The starting design is an antibody Fv modelled against an oxidoreductase, with its CDR-H3 loop lying along one of the target's strands. Every structure and binding outcome here is a computed prediction, and none was measured.

Target: MPEIKIAEELSGQHIGREIQFPWKFPRSAVEANVWGELREVHHDAGDEIVVWLASLSEDMGGEKSEFVVRRGTKVTVV

Starting design: VH: EVQLVESGGGLVQPKGSLKLSCAASGFTFSDYFMNWVRQAPGKGLEWVARILPKARSYATYYADSVKDRFTISRDDSQSMLYLQMNNLKTEDTAMYYCVRTSGSSPFVSIITGDFYWGQGTLVTVSA VL: DIQMTQSTSSLSASLGDRVTISCRASQDIVDQLNWYQQKPDGTVKVLIYYADKLSSGVPSRFSGSGSGTDYSLTISNLEQEDIATYFCQQELGHTATFGGGTKLEIK

Predicted starting complex, target first:
């Protein structure tokens, strides 16, 4: 069963889990869903959470990509 | 134009096997999530299985009702989607549809209503 | 699996009416909800995706609304061509589930 969290609830317990969340590209404002394996999460006093996702593609070799997510954003832990 | 053409349906006995095919054209097949959806006679729609593109390692997902009996696969070089159905039961009797849903990159699926359904192929499982 | 419930299985209305078809999920599905139309000849098309976004080529008299667990499809100014069965579908995560469908008939 998929679990719904908010971005500030992501922690070390979610490392290695696949997560999915809504995303809007900064310049184009195109709407998308982002998803991948959670490799890192960074919290600070601000209103943004930084997540790093690994691709499941064999070609990426563990490469991770950074996404900045606002507090309150719903995140699905798959 | 996008076209999805299913084939391989027919009459089969319980515990038998059947392989469905879907020929795709009019789009870059290798970029898309592909699905099988079925509809038993007089019943509603039921999602059966999904296979992700190469960018997502061809990951597969199944409805609980068919898990361990059905196998979804794809051949991107021929733009073909397949459904291998084993240990068939009478409740598997349905029209089976090939369905294209979202396209994907390694991390991103653009939100669009860009879904296409084939005409279906009929599978009848009867003693 | 996430269960999708369409509590009304059959609905009759008159030309020109406004109807609302409801769909409830067994958990929050984060607006990952589509509406499909299946015509009597069996053809299926998506009307609404991501809860409230209108698919290309679909008349503006169709609209979607809702959030969380509760979603609705509204059809304004019913026309004869709207005779069909309407299905909701969730796509949260990697699996999908359809509702049982609502058959719409015109009196």
């Amino acid at each position: 069963m998929p679990e719904i969290k908010i971005a500030e609830e992501l922690s070390g317990q979610h490392i290695g889990r696949e997560i999915q969340f809504p995303w809007k590209f900064p310049r184009s404002a195109v709407e998308a869903n982002v998803w991948g394996e959670l490799r890192e999460v960074h919290h600070d006093a601000g209103d943004e959470i930084v997540v790093w996702l690994a691709s499941l593609s064999e070609d990426m070799g563990g490469e991770k990509s950074e996404f900045v997510v606002r507090r309150g954003t719903k995140v699905t832990v798959v | 134009e996008v076209q999805l053409v299913e084939s391989g349906g027919g009459l089969v006995q319980p515990k038998g096997s059947l392989k469905l095919s879907c020929a795709a054209s009019g789009f870059t097949f290798s970029d898309y999530f592909m699905n099988w959806v079925r509809q038993a006679p007089g019943k509603g729609l039921e999602w059966v299985a999904r296979i992700l593109p190469k960018a997502r390692s061809y990951a597969t997902y199944y409805a609980d009702s068919v898990k361990d009996r059905f196998t979804i696969s794809r051949d991107d070089s021929q733009s073909m989607l397949y459904l291998q159905m084993n240990n068939l039961k009478t409740e598997d009797t349905a029209m089976y549809y090939c369905v294209r849903t979202s396209g994907s990159s390694p991390f991103v699926s653009i939100i669009t209503g860009d879904f296409y359904w084939g005409q279906g192929t009929l599978v009848t499982v009867s003693a | 699996d996430i269960q999708m419930t369409q509590s009304t299985s059959s609905l009759s209305a008159s030309l020109g009416d406004r109807v609302t078809i409801s769909c409830r999920a067994s958990q929050d599905i984060v607006d990952q909800l589509n509406w499909y139309q299946q015509k009597p000849d069996g053809t299926v098309k998506v009307l609404i995706y991501y809860a409230d976004k209108l698919s290309s080529g679909v008349p503006s008299r169709f609209s979607g609304s809702g959030s969380g667990t509760d979603y609705s499809l509204t059809i304004s100014n019913l026309e004869q061509e709207d005779i069909a069965t309407y299905f909701c579908q969730q796509e949260l995560g990697h699996t999908a589930t359809f509702g049982g469908g609502t058959k719409l008939e015109i009196k």

Binder residues carry H: or L: for the heavy or light chain and are numbered sequentially along each chain; target residues have no prefix. In CDR-H3, H:F107, H:S109 and H:I111 form backbone-to-backbone hydrogen bonds with W35, N33 and E31, respectively. The other heavy-chain loops gather around W35 and L56. The light chain covers P2, I4 and T76 and forms salt bridges with K74 and E31.

Would you expect H:F107->V + H:I110->M to loosen this binder's hold on the target? The ring of H:F107 rests against L53, A54, S55, S65 and F67, while H:I110 touches F25 and V30.

Prediction: Yes, it loosens, and the starting design stays. H:V107 keeps the backbone bond but reaches only A54 and F67, and H:M110 loses V30. A new hydrogen bond from the H:A55 backbone to S55 apparently cannot offset the lost packing, though neither replacement can be blamed alone.

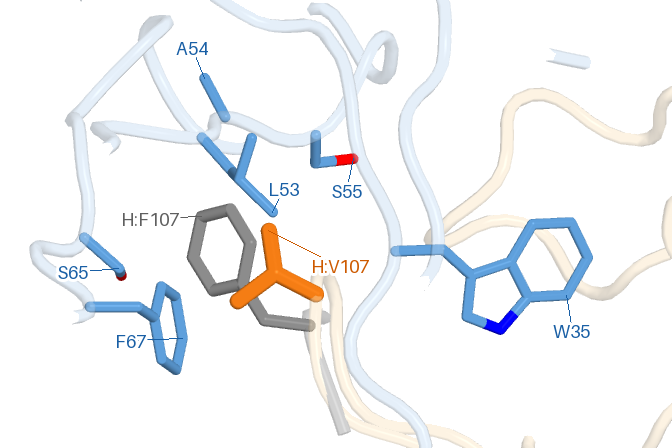
H:F107->V beside W35, L53, A54, S55, S65 and F67, with the old side chain gray, the new one orange and target residues blue. In every panel, a dashed line is a polar contact in that particular model; some don't hold up in repeat predictions, and the text doesn't count them.

Assume L:Q32->N is introduced, shortening a CDR-L1 side chain that only grazes Q20 and N33. Is binding predicted to drop?

Prediction: No, it stays about level, and the mutant is not kept. Asparagine grazes the same pair, while L:L92 loses contact with I4. The longer amide probably contributes little here.

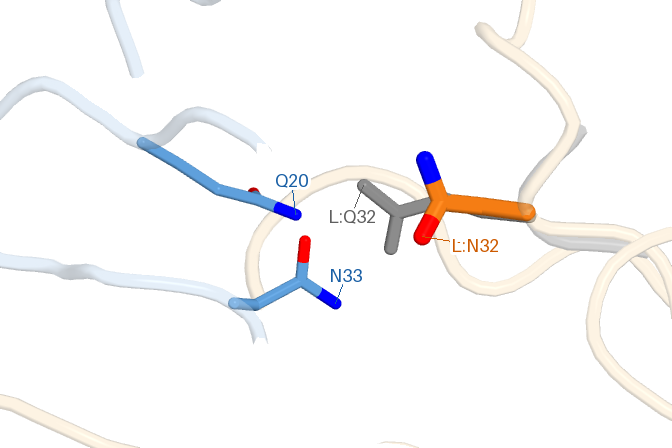
L:Q32->N near Q20 and N33.

Suppose someone swaps in L:D28->E, where the CDR-L1 aspartate forms a salt bridge with K74. Would that be an upgrade for modelled binding?

Prediction: No, more of a wash, so aspartate stays. Glutamate preserves the bridge and also leans on I4, suggesting that the charge matters more than the length of the side chain.

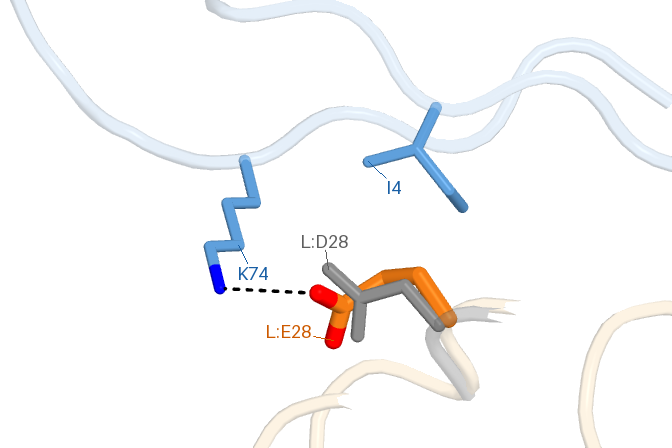
L:D28->E with I4 and K74.

Is L:Q32->K tolerated without loss of predicted affinity? It puts a positive charge where glutamine brushes Q20 and N33.

Prediction: Yes, with affinity about unchanged, and the starting design stands. Lysine donates a hydrogen bond to Q20, but such a bond may do little more than replace one made to water.

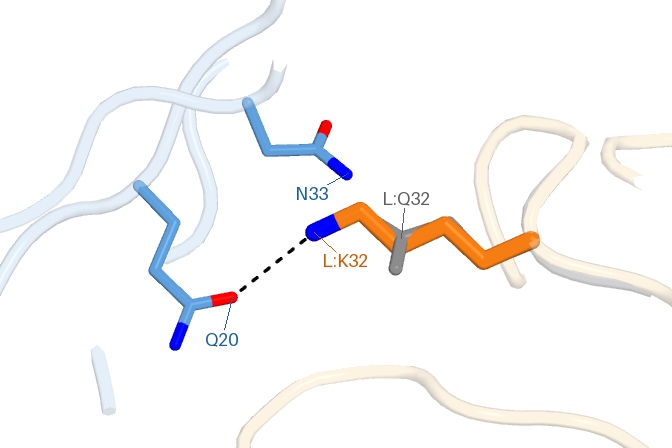
L:Q32->K near Q20 and N33.

Would you expect L:D28->N, which neutralizes the salt-bridge partner of K74, to loosen the hold?

Prediction: Yes, it loosens, and the mutant is dropped. Asparagine makes only glancing contact with I4 and K74. Since the longer glutamate is tolerated and this similarly sized amide is not, the negative charge is probably what counts.

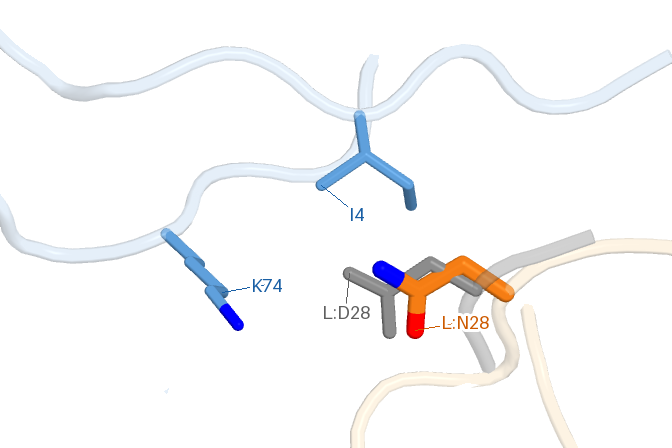
L:D28->N with I4 and K74.

Assume H:P106->K is introduced in CDR-H3, where proline only skims W35 and S55. Is binding predicted to drop?

Prediction: No, it rises, making this the best design so far. H:K106 settles against S55. Its long side chain may supply useful contact, or removing proline's ring may let the loop sit more comfortably.

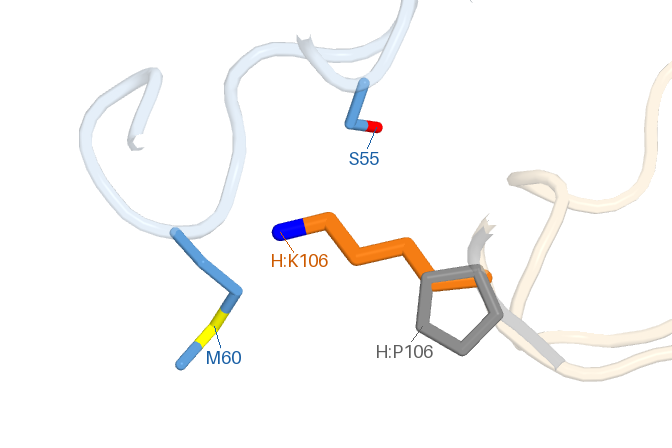
H:P106->K beside S55 and M60.

Suppose someone adds L:A96->P to the design carrying H:K106. This CDR-L3 alanine has no lasting contact with the target. Would that be an upgrade for computed binding?

Prediction: No, it is about even and is not carried forward. Proline also stays clear of the target. A hydrogen bond from L:Q32 to Q20, present in the best design so far, disappears at little apparent cost.

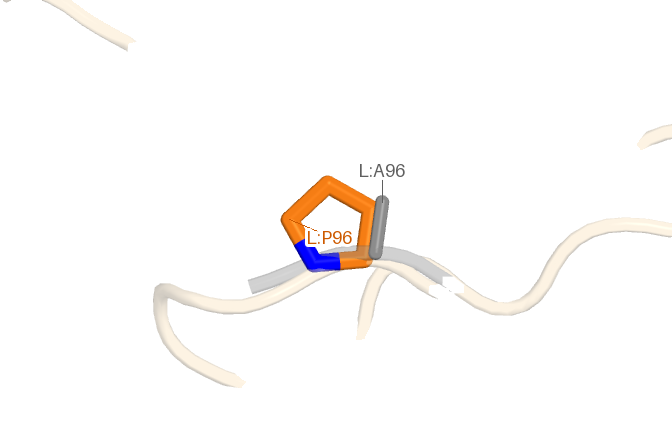
L:A96->P, with no target residue close enough to be drawn.

Is H:I110->V + L:Y50->V tolerated without loss of modelled affinity? H:I110 lies against F25 and V30, and L:Y50 in CDR-L2 lightly touches P22 and N33.

Prediction: No, a great deal of affinity is lost, and both replacements are discarded. H:V110 keeps V30 but loses F25, and L:V50 makes no consistent contact. Elsewhere, H:L52 and H:R56 gain contacts with W35, and L:Q32 moves its hydrogen bond from Q20 to N33. Shrinking both side chains plausibly leaves gaps, though their separate costs are unknown.

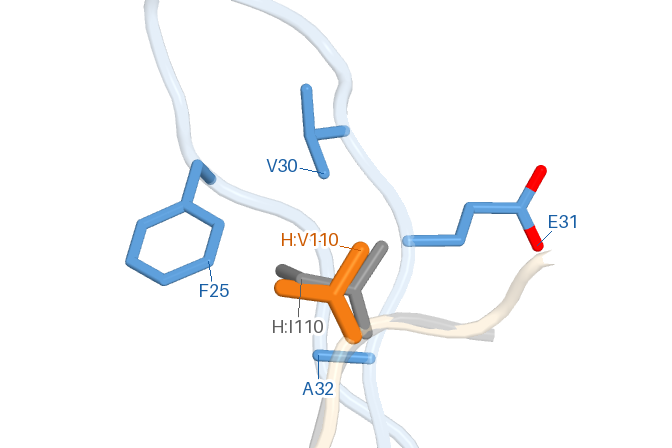
H:I110->V with F25, V30, E31 and A32.

Would you expect H:G103->L + H:V108->F, both in CDR-H3, to loosen the hold? The glycine has no regular partner on the target, and the valine touches only F25.

Prediction: No, the pair tightens it and joins H:K106 in the best design so far. H:F108 reaches into a hydrophobic patch formed by W23, F25, A32, V34 and F67, while H:L103 stays off the target. H:R56 gains a salt bridge with E18, and new hydrogen bonds link H:S57 to the backbone of target S57 and H:S109 to W35. The ring filling that patch is the likeliest explanation, although this mutant cannot separate the two replacements.

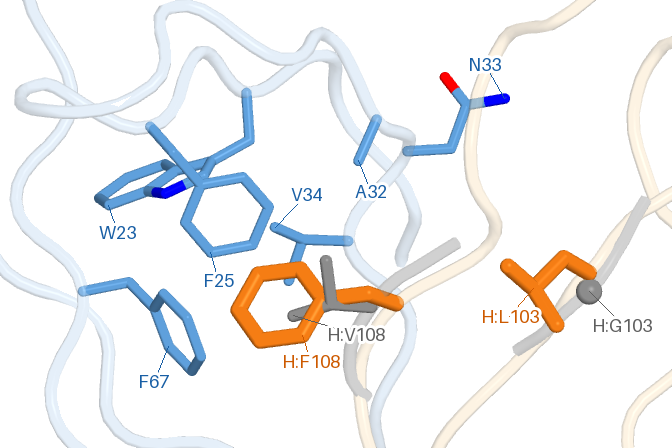
H:G103->L + H:V108->F with W23, F25, A32, N33, V34 and F67.

Assume L:A96->P is introduced into this updated design, where the alanine still makes no sustained target contact. Is binding predicted to drop?

Prediction: Yes, this time it drops, so alanine stays. Proline makes no sustained contact either, and the contacts do not explain the loss. A replacement that is neutral in one background need not be neutral in another.

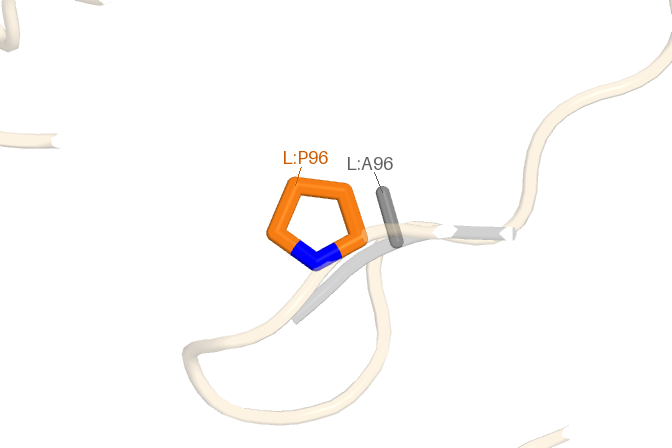
L:A96->P, with no target residue near enough to show.

Suppose someone swaps in H:F108->I + H:I111->L. The phenylalanine spans the hydrophobic patch, and H:I111 lies along E31, A32 and N33. Would that be an upgrade for predicted binding?

Prediction: No, a large downgrade, and neither is kept. H:I108 touches only F25, while H:L111 keeps its backbone bond to E31 but loses N33. H:S57 and H:S109 lose hydrogen bonds, though H:F33, H:R56 and L:Q32 gain contacts. Vacating most of the patch probably hurts, and the replacement at H:I111 may add to the cost.

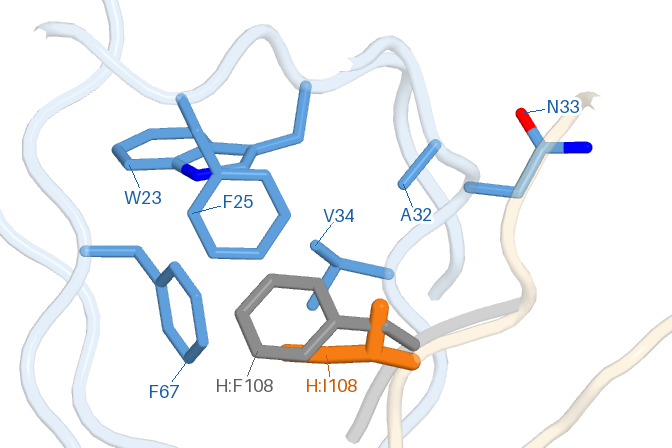
H:F108->I with W23, F25, A32, N33, V34 and F67.

Is H:S109->V tolerated without loss of computed affinity? The serine pairs with the N33 backbone and also hydrogen-bonds to W35.

Prediction: Yes, and affinity even improves, so this becomes the best design so far. H:V109 keeps the backbone pairing and rests against W35. H:F33 also meets W35, H:R56 bonds to the W35 backbone, and the L:G93 backbone bonds to Q20. Lost are the H:R56 bridge to E18 and the contacts of H:K106 with M60 and H:I111 with N33. Valine favors an extended backbone and offers tryptophan a nonpolar surface, either of which could explain the gain.

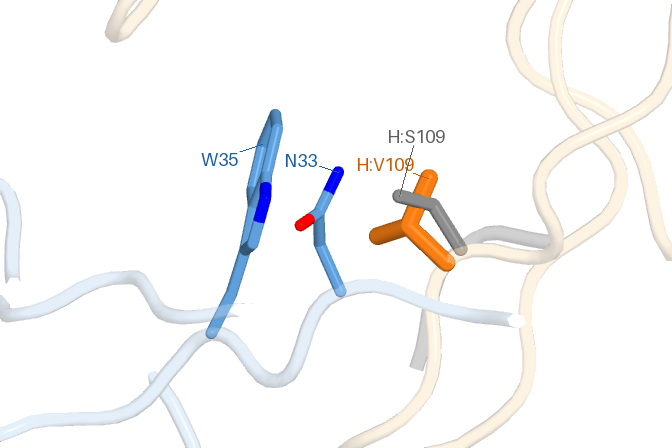
H:S109->V beside N33 and W35.

Would you expect H:R56->V + H:F108->V to loosen the hold? H:R56 in CDR-H2 lies against W35 and bonds to its backbone, while H:F108 occupies the hydrophobic patch.

Prediction: Yes, it loosens sharply, and the pair is rejected. H:V56 still touches W35 but cannot make arginine's hydrogen bond, and H:V108 reaches only F25. H:L52 gains contact with W35, and L:G93 loses its bond to Q20. Either shortened side chain, or both, could be responsible.

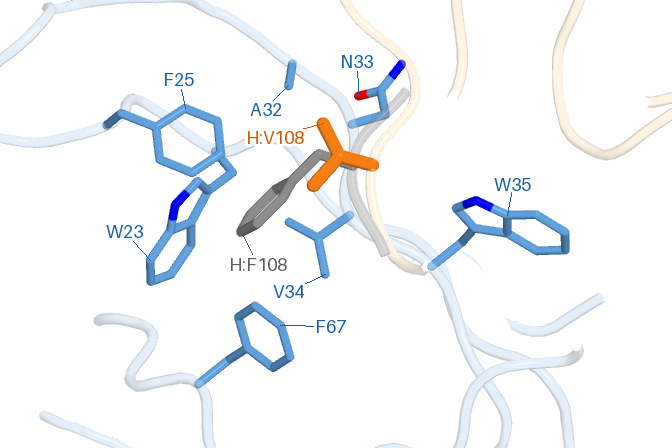
H:F108->V with W23, F25, A32, V34, W35 and F67.

Assume H:F108->G is introduced alone, removing the side chain that meets W23, F25, A32, V34 and F67. Is binding predicted to drop?

Prediction: Yes, it drops steeply, so phenylalanine stays. Glycine merely brushes N33 and W35. H:R56 and H:S57 lose their bonds to the target backbone, and H:K106 leaves S55. This suggests that the ring both fills the patch and steadies the surrounding interface, although glycine's flexibility may contribute.

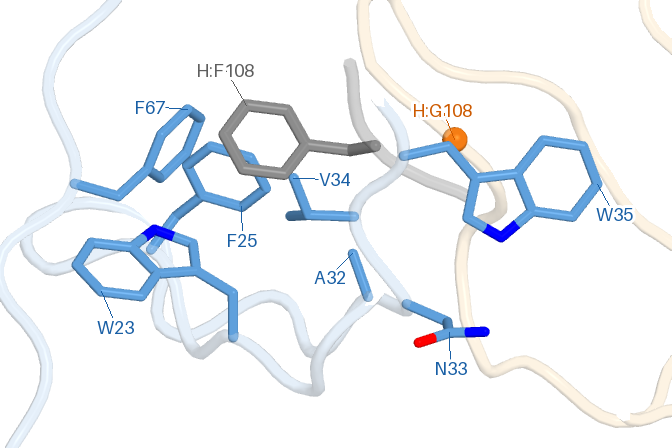
H:F108->G with W23, F25, A32, N33, V34, W35 and F67.

Suppose someone swaps in L:Q32->N now, when the glutamine has just a faint contact with N33. Would that be an upgrade for modelled binding?

Prediction: No, a wash again, and glutamine stays. Asparagine touches N33 just as faintly, while L:H94 picks up V78 and L:D28 loses I4. This position seems to carry little of the interface.

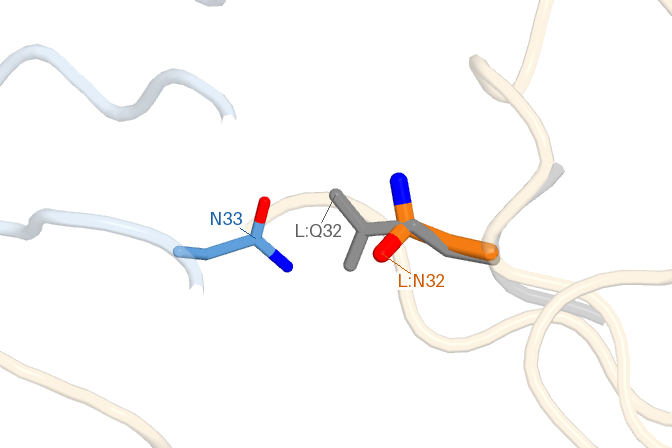
L:Q32->N near N33.

Is H:F108->I, on its own, tolerated without loss of predicted affinity? It exchanges the ring spanning the hydrophobic patch for a smaller, branched side chain.

Prediction: No, affinity is lost, and the mutant is set aside. Isoleucine, like valine, reaches only F25, so hydrophobicity seems insufficient without the ring's size and shape. The loss is smaller than when H:I111->L accompanies it, but the backgrounds also differ at H:109, so the comparison does not isolate the leucine.

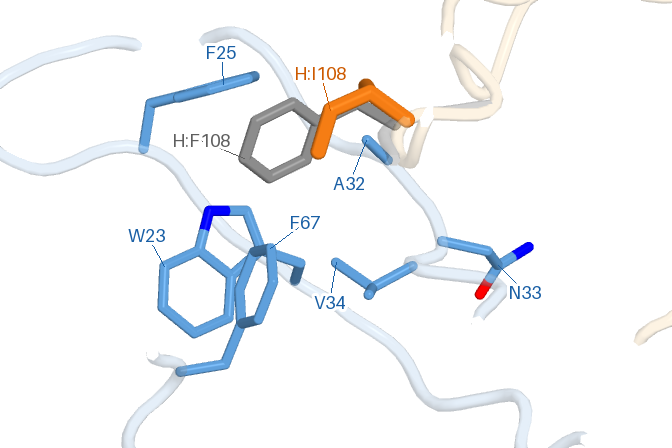
H:F108->I beside W23, F25, A32, N33, V34 and F67.

The best design overall carries H:G103->L + H:P106->K + H:V108->F + H:S109->V, all in CDR-H3. It is predicted to bind far better than the starting design, and its interface is modelled with confidence.

Final design: VH: EVQLVESGGGLVQPKGSLKLSCAASGFTFSDYFMNWVRQAPGKGLEWVARILPKARSYATYYADSVKDRFTISRDDSQSMLYLQMNNLKTEDTAMYYCVRTSLSSKFFVIITGDFYWGQGTLVTVSA VL: DIQMTQSTSSLSASLGDRVTISCRASQDIVDQLNWYQQKPDGTVKVLIYYADKLSSGVPSRFSGSGSGTDYSLTISNLEQEDIATYFCQQELGHTATFGGGTKLEIK

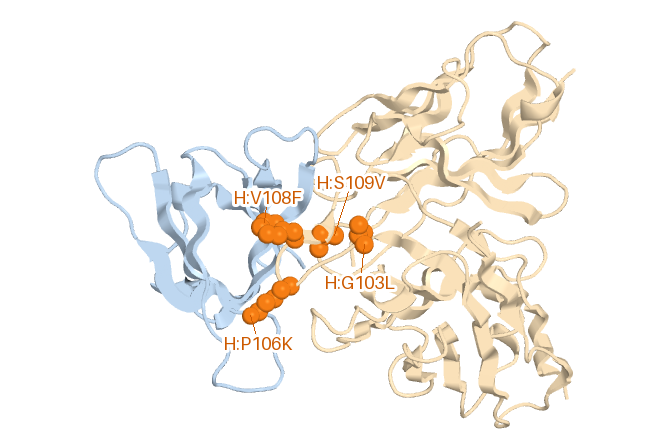
The whole final complex, with the target pale blue, the binder pale orange and the side chains that differ from the start as orange spheres.

What, then, does this target want from a binder? The predictions favor a CDR-H3 that pairs its backbone with E31, N33 and W35 and presents nonpolar side chains along that stretch. The clearest preference is for phenylalanine at H:108, spanning W23, F25, A32, V34 and F67. Valine is favored over serine at H:109 beside W35, and lysine over proline at H:106 beside S55. H:L103 is carried along with no demonstrated benefit of its own. On the light chain, the predictions favor an acidic residue at L:28 facing K74, while L:32 accepts glutamine, asparagine or lysine about equally.

The predictions argue against shrinking H:F108, neutralizing L:D28 or placing proline at L:96, which is neutral at best. They also support retaining H:F107, H:I110, H:I111, H:R56 and L:Y50, with less certainty, because each is replaced only as part of a pair.